# Side-chain replacements in a minibinder for a peptidyl-prolyl cis-trans isomerase

The target was a peptidyl-prolyl cis-trans isomerase.

Target sequence: MAIELQTNKGLITIELEAQKAPKSVDNFTRYVKAGHYDNTVFHRVIDGFMIQGGGFPTRTPVNNEADNGLKNVIGTVAMARTNDPNSATSQFFINLVNNDFLDFRSKTPAGWGYTVFGKITAGMDVVNRIAKSRTGFVG

Starting binder sequence: MKLTLELPELNRAGRDKYILEVIRKARERKNPDDEREIERMIERLGKIDPDFDYFADMLRRFLRSQR

Computed backbone of the complex, before any changes:
């Protein structure tokens, strides 16, 4: 299943990993269908690391699925969260490089890591342009 | 003088460099003294970037899991 993000820098296409991250994908698609991501921004842009967006949540958290075997490699999309492994809601990030320190290690607070639930299949050039932007808007 | 009182775009470049340095030090950590320094840097980031909490704990836990 593919989702298209229309940004002011161009179109980004994400293929969702519904088989490996079913709860995270369901959560993400519910926010998409509700229009939640409309007019939000990538509010944290760190060239050489990741870009993060997704606004402020209106739904309850989804359990962590980082133990699904998918790794935080370049071009993957993962759920942002707080220090609680089961706190992901609407925010997500796109890995600009391989970020292995975000990967699942063990089912402990320190070891859970971040759930990969998708990958960029088109528009990685758009993602890279957003990463180089001083103001990083999604629109 | 506080840089945060200037244009946000100018402060972003300095913040991004600091965040990248924290990440680099965490990935390249080689001794316990680096660990304490990196933990202080992570704490400081929470004061200057209100959304940093979304991954600050991951960096702390990653550092501790490498022992």
């Amino acid at each position: 299943m593919a989702i298209e993000l229309q940004t002011n820098k161009g179109l980004i296409t994400i293929e969702l990993e519904a088989q490996k991250a079913p709860k995270s994908v369901d959560n993400f698609t519910r926010y998409v269908k509700a229009g939640h991501y409309d007019n939000t921004v990538f509010h944290r842009v760190i060239d050489g690391f990741m870009i993060q967006g997704g606004g402020f949540p209106t739904r309850t958290p989804v359990n962590n699925e980082a133990d699904n075997g998918l790794k935080n490699v370049i071009g993957t999309v993962a759920m942002a969260r707080t220090n609680d492994p089961n706190s992901a809601t609407s925010q997500f990030f796109i890995n600009l490089v391989n970020n292995d320190f975000l990967d699942f290690r063990s089912k402990t607070p320190a070891g859970w890591g971040y759930t990969v639930f998708g990958k960029i299949t088109a528009g990685m050039d758009v993602v890279n342009r957003i990463a180089k932007s001083r103001t990083g808007f999604v629109g | 003088m506080k840089l945060t009182l200037e244009l946000p775009e100018l402060n972003r470049a300095g913040r991004d460099k600091y965040i990248l340095e924290v990440i680099r030090k965490a990935r390249e950590r080689k001794n316990p003294d680096d660990e304490r320094e990196i933990e202080r840097m992570i704490e400081r980031l929470g004061k200057i970037d209100p959304d940093f909490d979304y991954f600050a704990d991951m960096l702390r836990r990653f550092l501790r899991s490498q022992r």

Binding was never measured, and all structures and outcomes described here are computed predictions.

1. Replacing D57 with glutamine (D57Q), in helix 3 of the binder, gave a poorer predicted binder than the starting design, which remained the reference, or best design so far. The replacement removed a negative charge, but neither molecule could be placed reliably on the target, so no contact explained the loss.

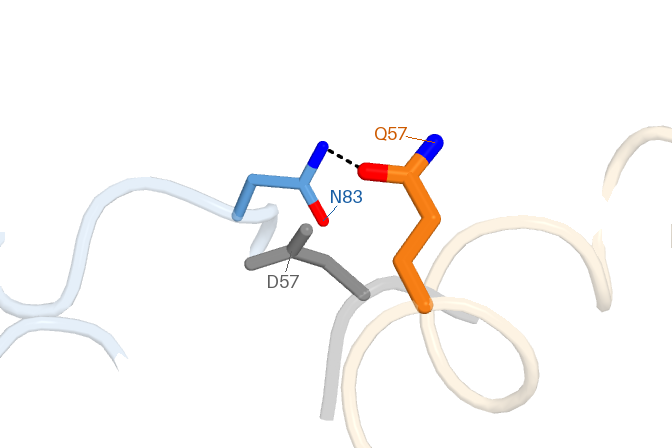
D57Q beside target N83, with the old side chain in gray, the new one in orange and the target in blue. Only one of the repeated predictions is pictured each time, with dashes for its possible hydrogen bonds; the text follows the consensus of the predictions, so the two can differ.

2. M58D, also in helix 3, left the modelled interaction about as it was and was not retained. With the binding mode still undefined, this exchange of a hydrophobic side chain for a charged one revealed little about the position.

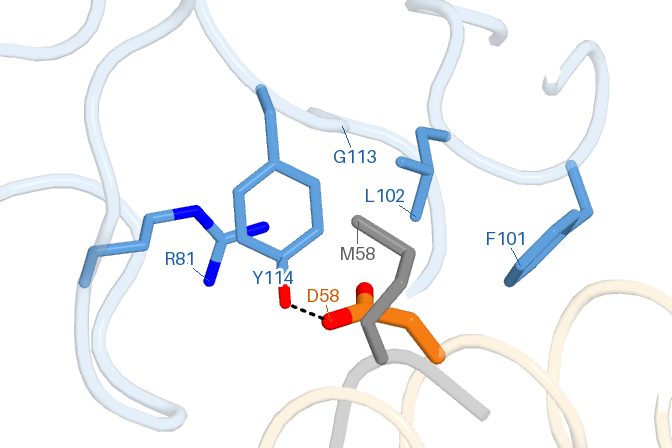
M58D with target R81, F101, L102, G113 and Y114.

3. A candidate combining D51A, in the loop before helix 3, with D57Y underperformed in silico and was set aside. Both replacements removed carboxylates, but without a dependable model of the complex neither could be blamed.

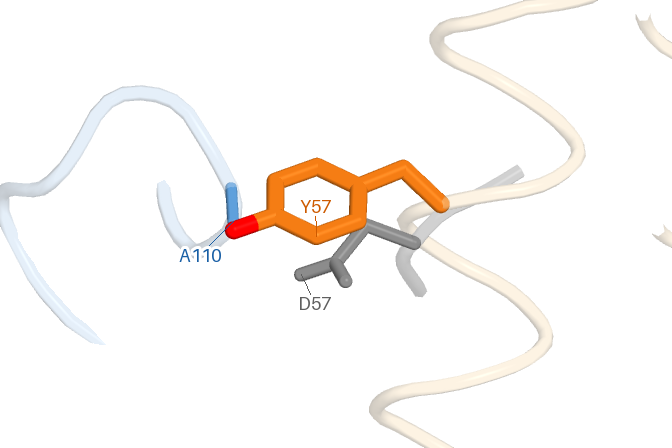
D57Y near target A110, with the old binder superposed on the new pose.

4. With Y54W, in helix 3, the modelled interface improved greatly, and the candidate became the reference. The binder now had a well-defined position, in which W54 lay against target A80, R81, T82, T89 and Q91 and its backbone hydrogen-bonded to target Q52. The larger indole ring plausibly anchored the helix by covering more of this mostly polar surface.

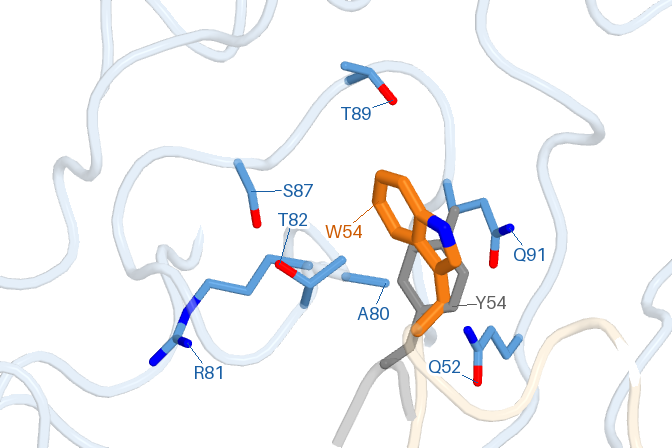
Y54W among target Q52, A80, R81, T82, T89 and Q91.

5. I23V in helix 1, together with F55M in helix 3, produced a far poorer predicted binder. In the reference, I23 only grazed target I46, whereas F55 rested on target R44, F49 and M50. The candidate no longer docked convincingly. Loss of the aromatic ring seemed the likelier cause, although the replacements were not tested separately.

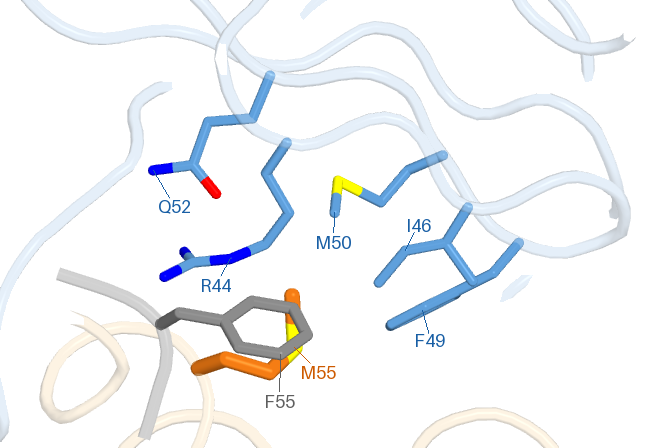
F55M with target R44, I46, F49 and M50.

6. The loop replacements L7F and D51N made no appreciable difference in silico, and the reference stood. The binder shifted, and F7 reached target F42, where leucine had lacked a lasting contact. N51 kept the hydrogen bonds to target Q91 and R44 but lost the aspartate's hydrogen bond to target H43 and its salt bridge with R44. New packing may have offset the polar losses.

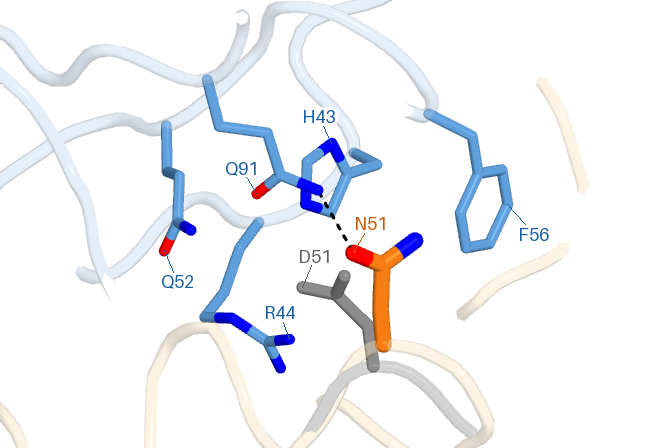
D51N with target H43, R44, F56 and Q91.

7. When D16A in helix 1 was paired with R61Y in helix 3, the modelled interaction became much weaker, and no reliable binding mode remained. D16 had made only glancing contacts. R61, despite the nearby positive charges of target R81 and R105, had lain along target F101, L102 and Y114 and hydrogen-bonded to the backbone of A110. A rigid tyrosine probably could not reproduce this reach, though D16A may have contributed.

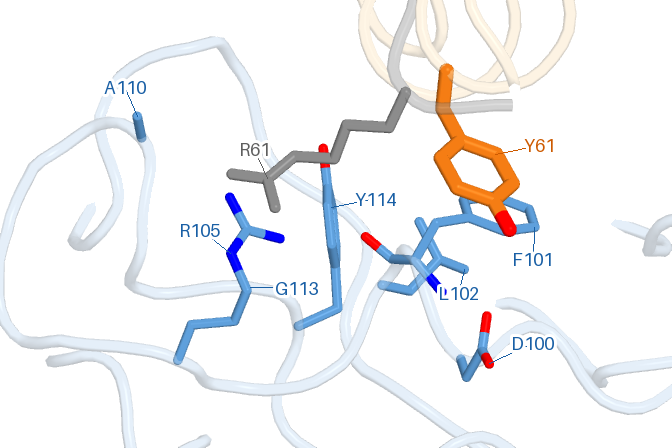
R61Y superposed on the earlier design's pose, with target F101, L102, R105, A110 and Y114.

8. V22A in helix 1 and F62Y in helix 3 together outperformed the reference in silico, and both were carried forward. Position 22 had no persistent target contact in either design, while Y62 stayed against target F101 and gave up the phenylalanine's contact with F49. As the binder shifted, its D16 formed a salt bridge with target R44, and its R12 replaced R15 near that same positive charge. The repositioning may have supplied the gain, which could not be assigned to either replacement.

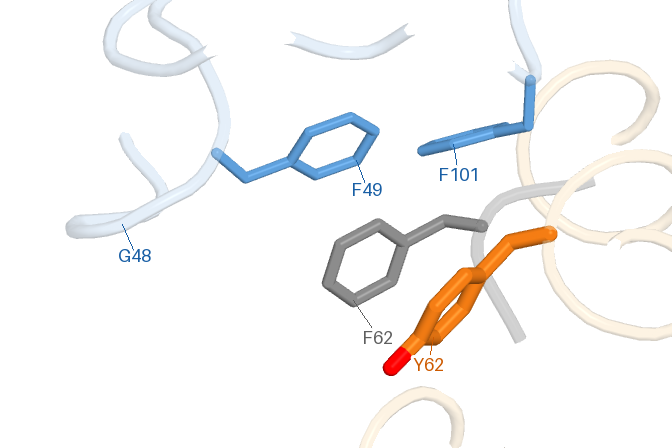
F62Y with target G48, F49 and F101.

9. F55W was expected to reduce affinity and was not adopted. Tryptophan met the same target residues as phenylalanine, namely R44, I46, F49 and M50. Elsewhere, binder D49 gained a salt bridge with target R44 and binder D16 lost contact with target I46. These changes did not clearly explain the result, but the bulkier ring may have fitted less well.

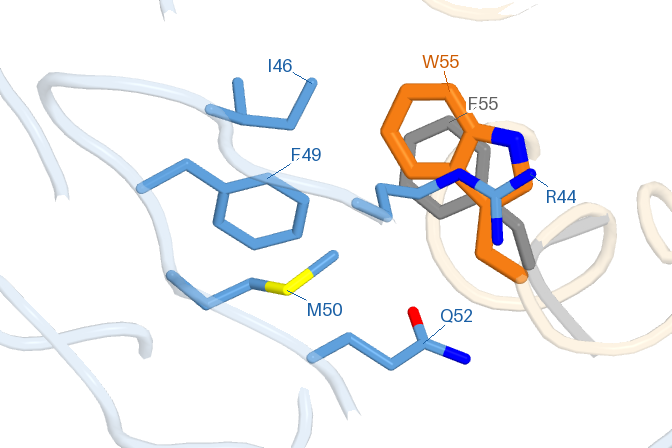
F55W with target R44, I46, F49 and M50.

10. The candidate carrying L59F, in helix 3, was about as good a predicted binder as the reference, which was kept. Neither side chain engaged the target consistently. The binder moved, gaining a salt bridge from D49 to target R44 and losing the packing of D16 on target R44 and of L20 on target I46, with no evident net effect.

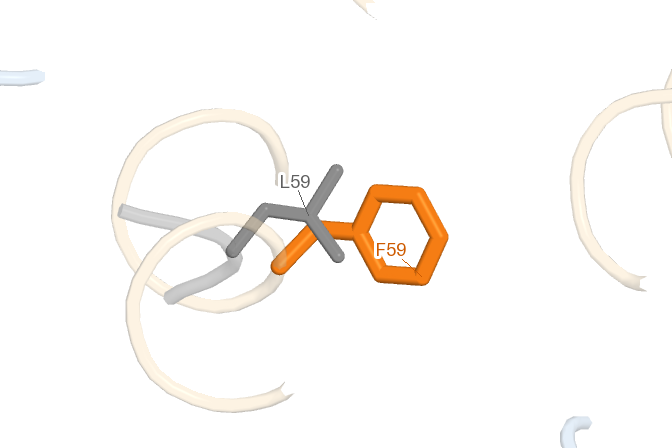
L59F, with no target residue near enough to be drawn.

11. With D51W and D57W, the modelled interface deteriorated sharply. D51 had hydrogen-bonded to target H43 and Q91 and paired with R44, while D57 had paired with target R81 and hydrogen-bonded to Y114. The candidate had no dependable placement, presumably because bulky neutral rings were poor substitutes for small carboxylates beside these arginines.

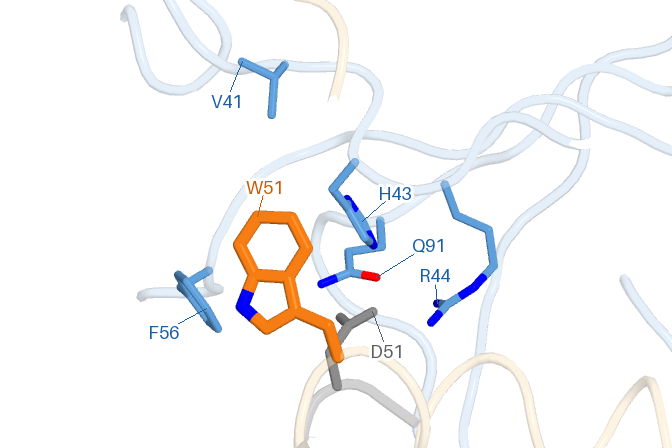
D51W with target V41, H43, R44, F56 and Q91.

12. The combination of A13E in helix 1 with W54Y and L59F underperformed in silico. In a shifted complex, E13 hydrogen-bonded to the backbone of target T135, Y54 lost target A80 but hydrogen-bonded to T89, and F59 remained out of steady contact. Because L59F alone had been neutral and tryptophan had surpassed tyrosine in candidate 4, W54Y was the most plausible cause in this background.

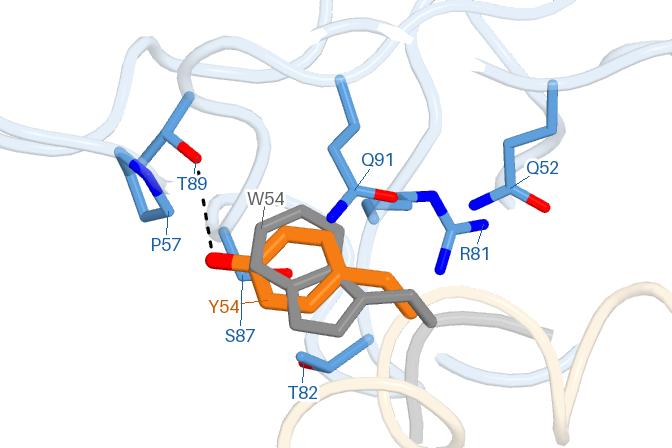
W54Y with target Q52, R81, T82, T89 and Q91.

13. W54T with M58L was expected to reduce affinity substantially. T54 formed hydrogen bonds to target Q52 and Q91 but no longer covered A80, R81 or T82, and binder D51 lost its hydrogen bonds to target H43 and Q91. L58 preserved the methionine's contacts with target F49, F93, L102 and Y114. The pattern suggested that the missing ring at position 54 mattered most, without excluding a cost from leucine.

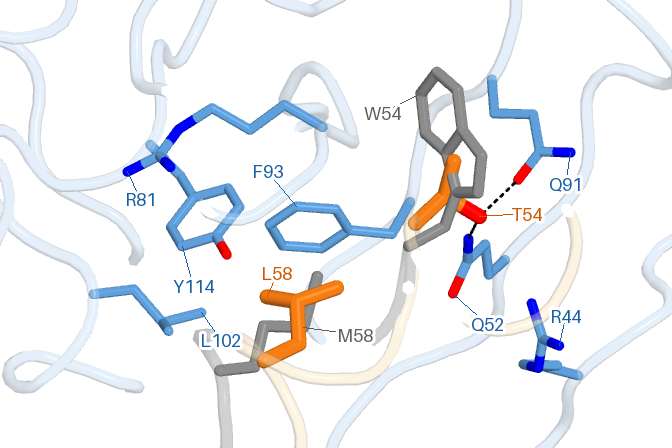
W54T and M58L with target Q52, R81, Q91, F93, L102 and Y114.

14. Introducing M58Y and Y62F made the modelled interaction far weaker. Y58 touched target F49, F101 and L102 but lost the methionine's packing against F93 and Y114, while F62 stayed on target F101. Binder R61 also lost contact with target F101 and the backbone of D103. Flexible methionine probably suited this hydrophobic pocket better than a rigid, hydroxyl-bearing ring, although Y62F may have added to the loss.

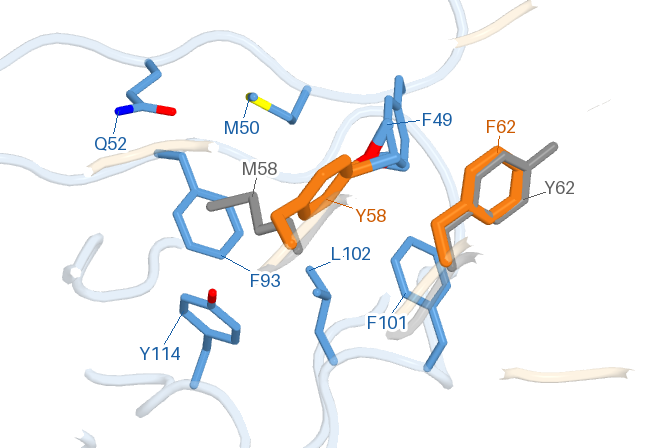
M58Y and Y62F with target F49, F93, F101, L102 and Y114.

15. A candidate bearing W54Q and Y62F was a poorer predicted binder. Q54 retained target R81 and Q91 but not A80 or T82, and F62 regained target F49. The binder shifted, and its D16 ceased to pack against target R44 and I46. Reduced coverage at position 54 was again a reasonable explanation, though it was not isolated.

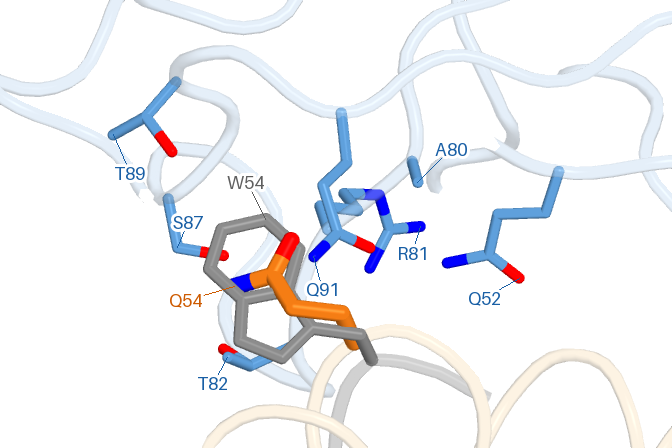
W54Q with target Q52, A80, R81, T82 and Q91.

16. With W54Y, F55L and D57P, all in helix 3, the modelled interface improved, and this candidate became the reference. Y54 covered target A80, R81, T82 and Q91 as tryptophan had, though without the backbone hydrogen bond to Q52. L55 kept target R44 and I46 but released F49 and M50, and binder L20 moved from target I46 to F49. P57 exchanged the aspartate's polar bonds to target R81 and Y114 for packing on T82 and N83, and binder D49 paired with target R44. Since W54Y had accompanied a loss in candidate 12, leucine and proline may have helped the smaller ring to seat, but only the combination could be credited.

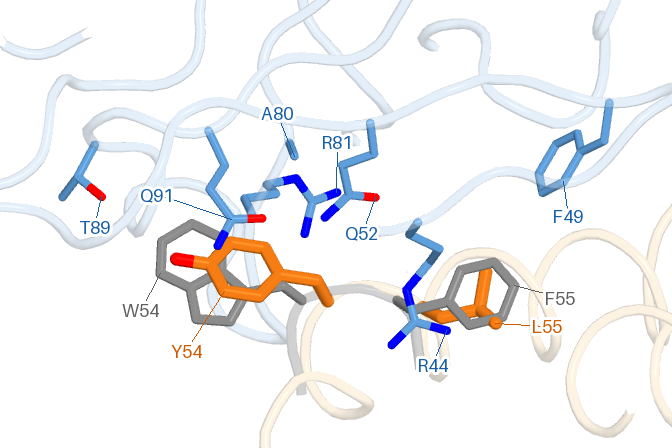
W54Y and F55L with target R44, F49, Q52, A80, R81 and Q91.

17. N11I, in the loop before helix 1, underperformed severely in silico. N11 had rested on target F137 and hydrogen-bonded to its backbone, whereas isoleucine, whose side chain cannot form that bond, made no stable contact. The links from binder D49 to target R44 and from binder D51 to target Q91 also disappeared, suggesting that the asparagine steadied the wider interface.

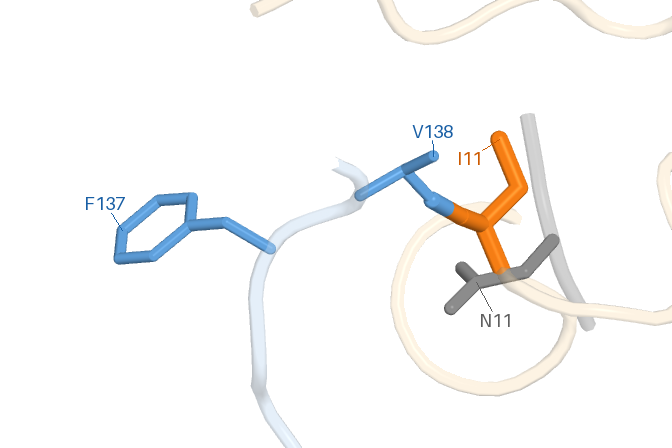
N11I with target F137 and V138.

18. A13E, combined with D53P in helix 3, left predicted affinity essentially unchanged, and neither was retained. Alanine had only brushed the target, while E13 lay against target R134 and T135 and hydrogen-bonded to the latter's backbone. P53 loosened the aspartate's contact with target T82. The effects may have cancelled, or both may have been small.

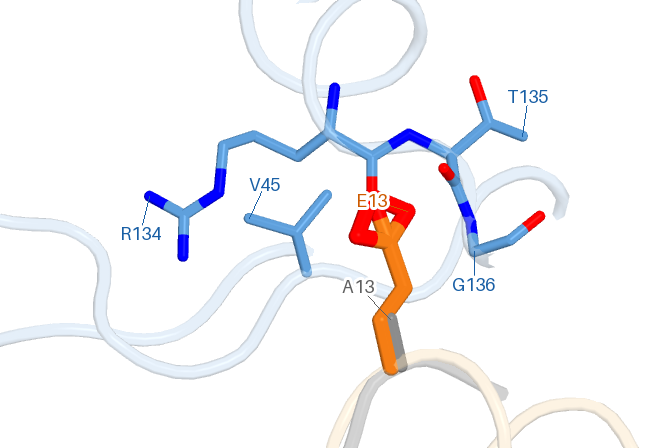
A13E with target V45, R134, T135 and G136.

19. After R12D in helix 1 and Y62W were introduced, the modelled interface deteriorated greatly. R12 had hydrogen-bonded to the backbone of target H43 and lain against R44 despite their like charges. The short D12 made no lasting contact, so charge reversal yielded no salt bridge. W62 still met target F101, but the binder shifted and its D51 lost the hydrogen bond to target Q91. Loss of the arginine's reach was a likely cause, with the bulk of tryptophan a possible contributor.

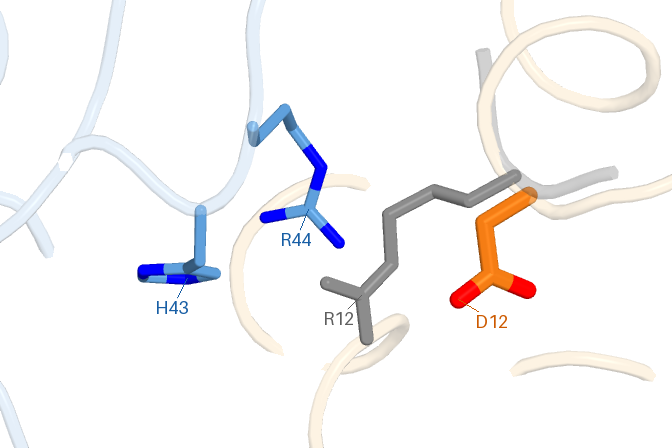
R12D with target H43 and R44.

The best design overall was candidate 16, a far better predicted binder than the starting design, with a confidently modelled interface. It differed from the start by V22A, F55L, D57P and F62Y, position 54 having returned to tyrosine.

Final binder sequence: MKLTLELPELNRAGRDKYILEAIRKARERKNPDDEREIERMIERLGKIDPDFDYLAPMLRRYLRSQR

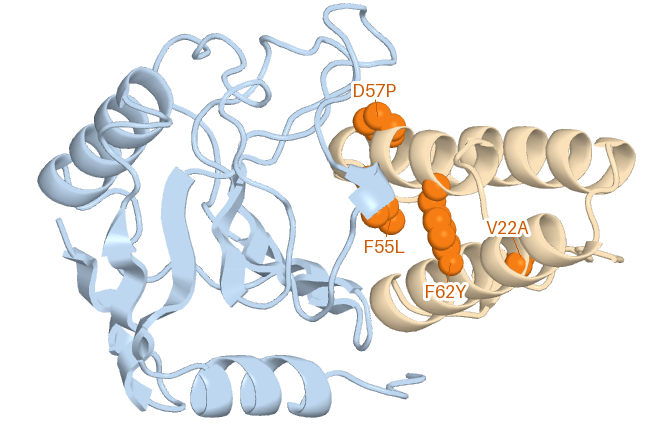
The final complex, with the target in pale blue, the binder in pale orange and the side chains that differ from the start as orange spheres.

The predictions favored an interface built on binder helix 3. Position 54 called for an aromatic ring over target A80, R81, T82 and Q91, either tryptophan or, alongside L55 and P57, tyrosine. Position 55 suited phenylalanine or leucine against target R44 and I46, and methionine at 58 suited the pocket of target F49, F93, L102 and Y114. Binder R61 supplied hydrogen bonds to the target backbone, and Y62 rested on target F101.

Outside that helix, the predictions favored polar anchors: binder N11 and R12 bonded to the backbones of target F137 and H43, respectively, and binder D16, D49 and D51 placed carboxylates around target R44. They disfavored isoleucine at binder position 11 and tryptophan at 55. On the less direct evidence of combined replacements, they also disfavored small polar residues at 54, methionine at 55, aspartate at 12, and large aromatic rings at 51, 57, 58 and 61.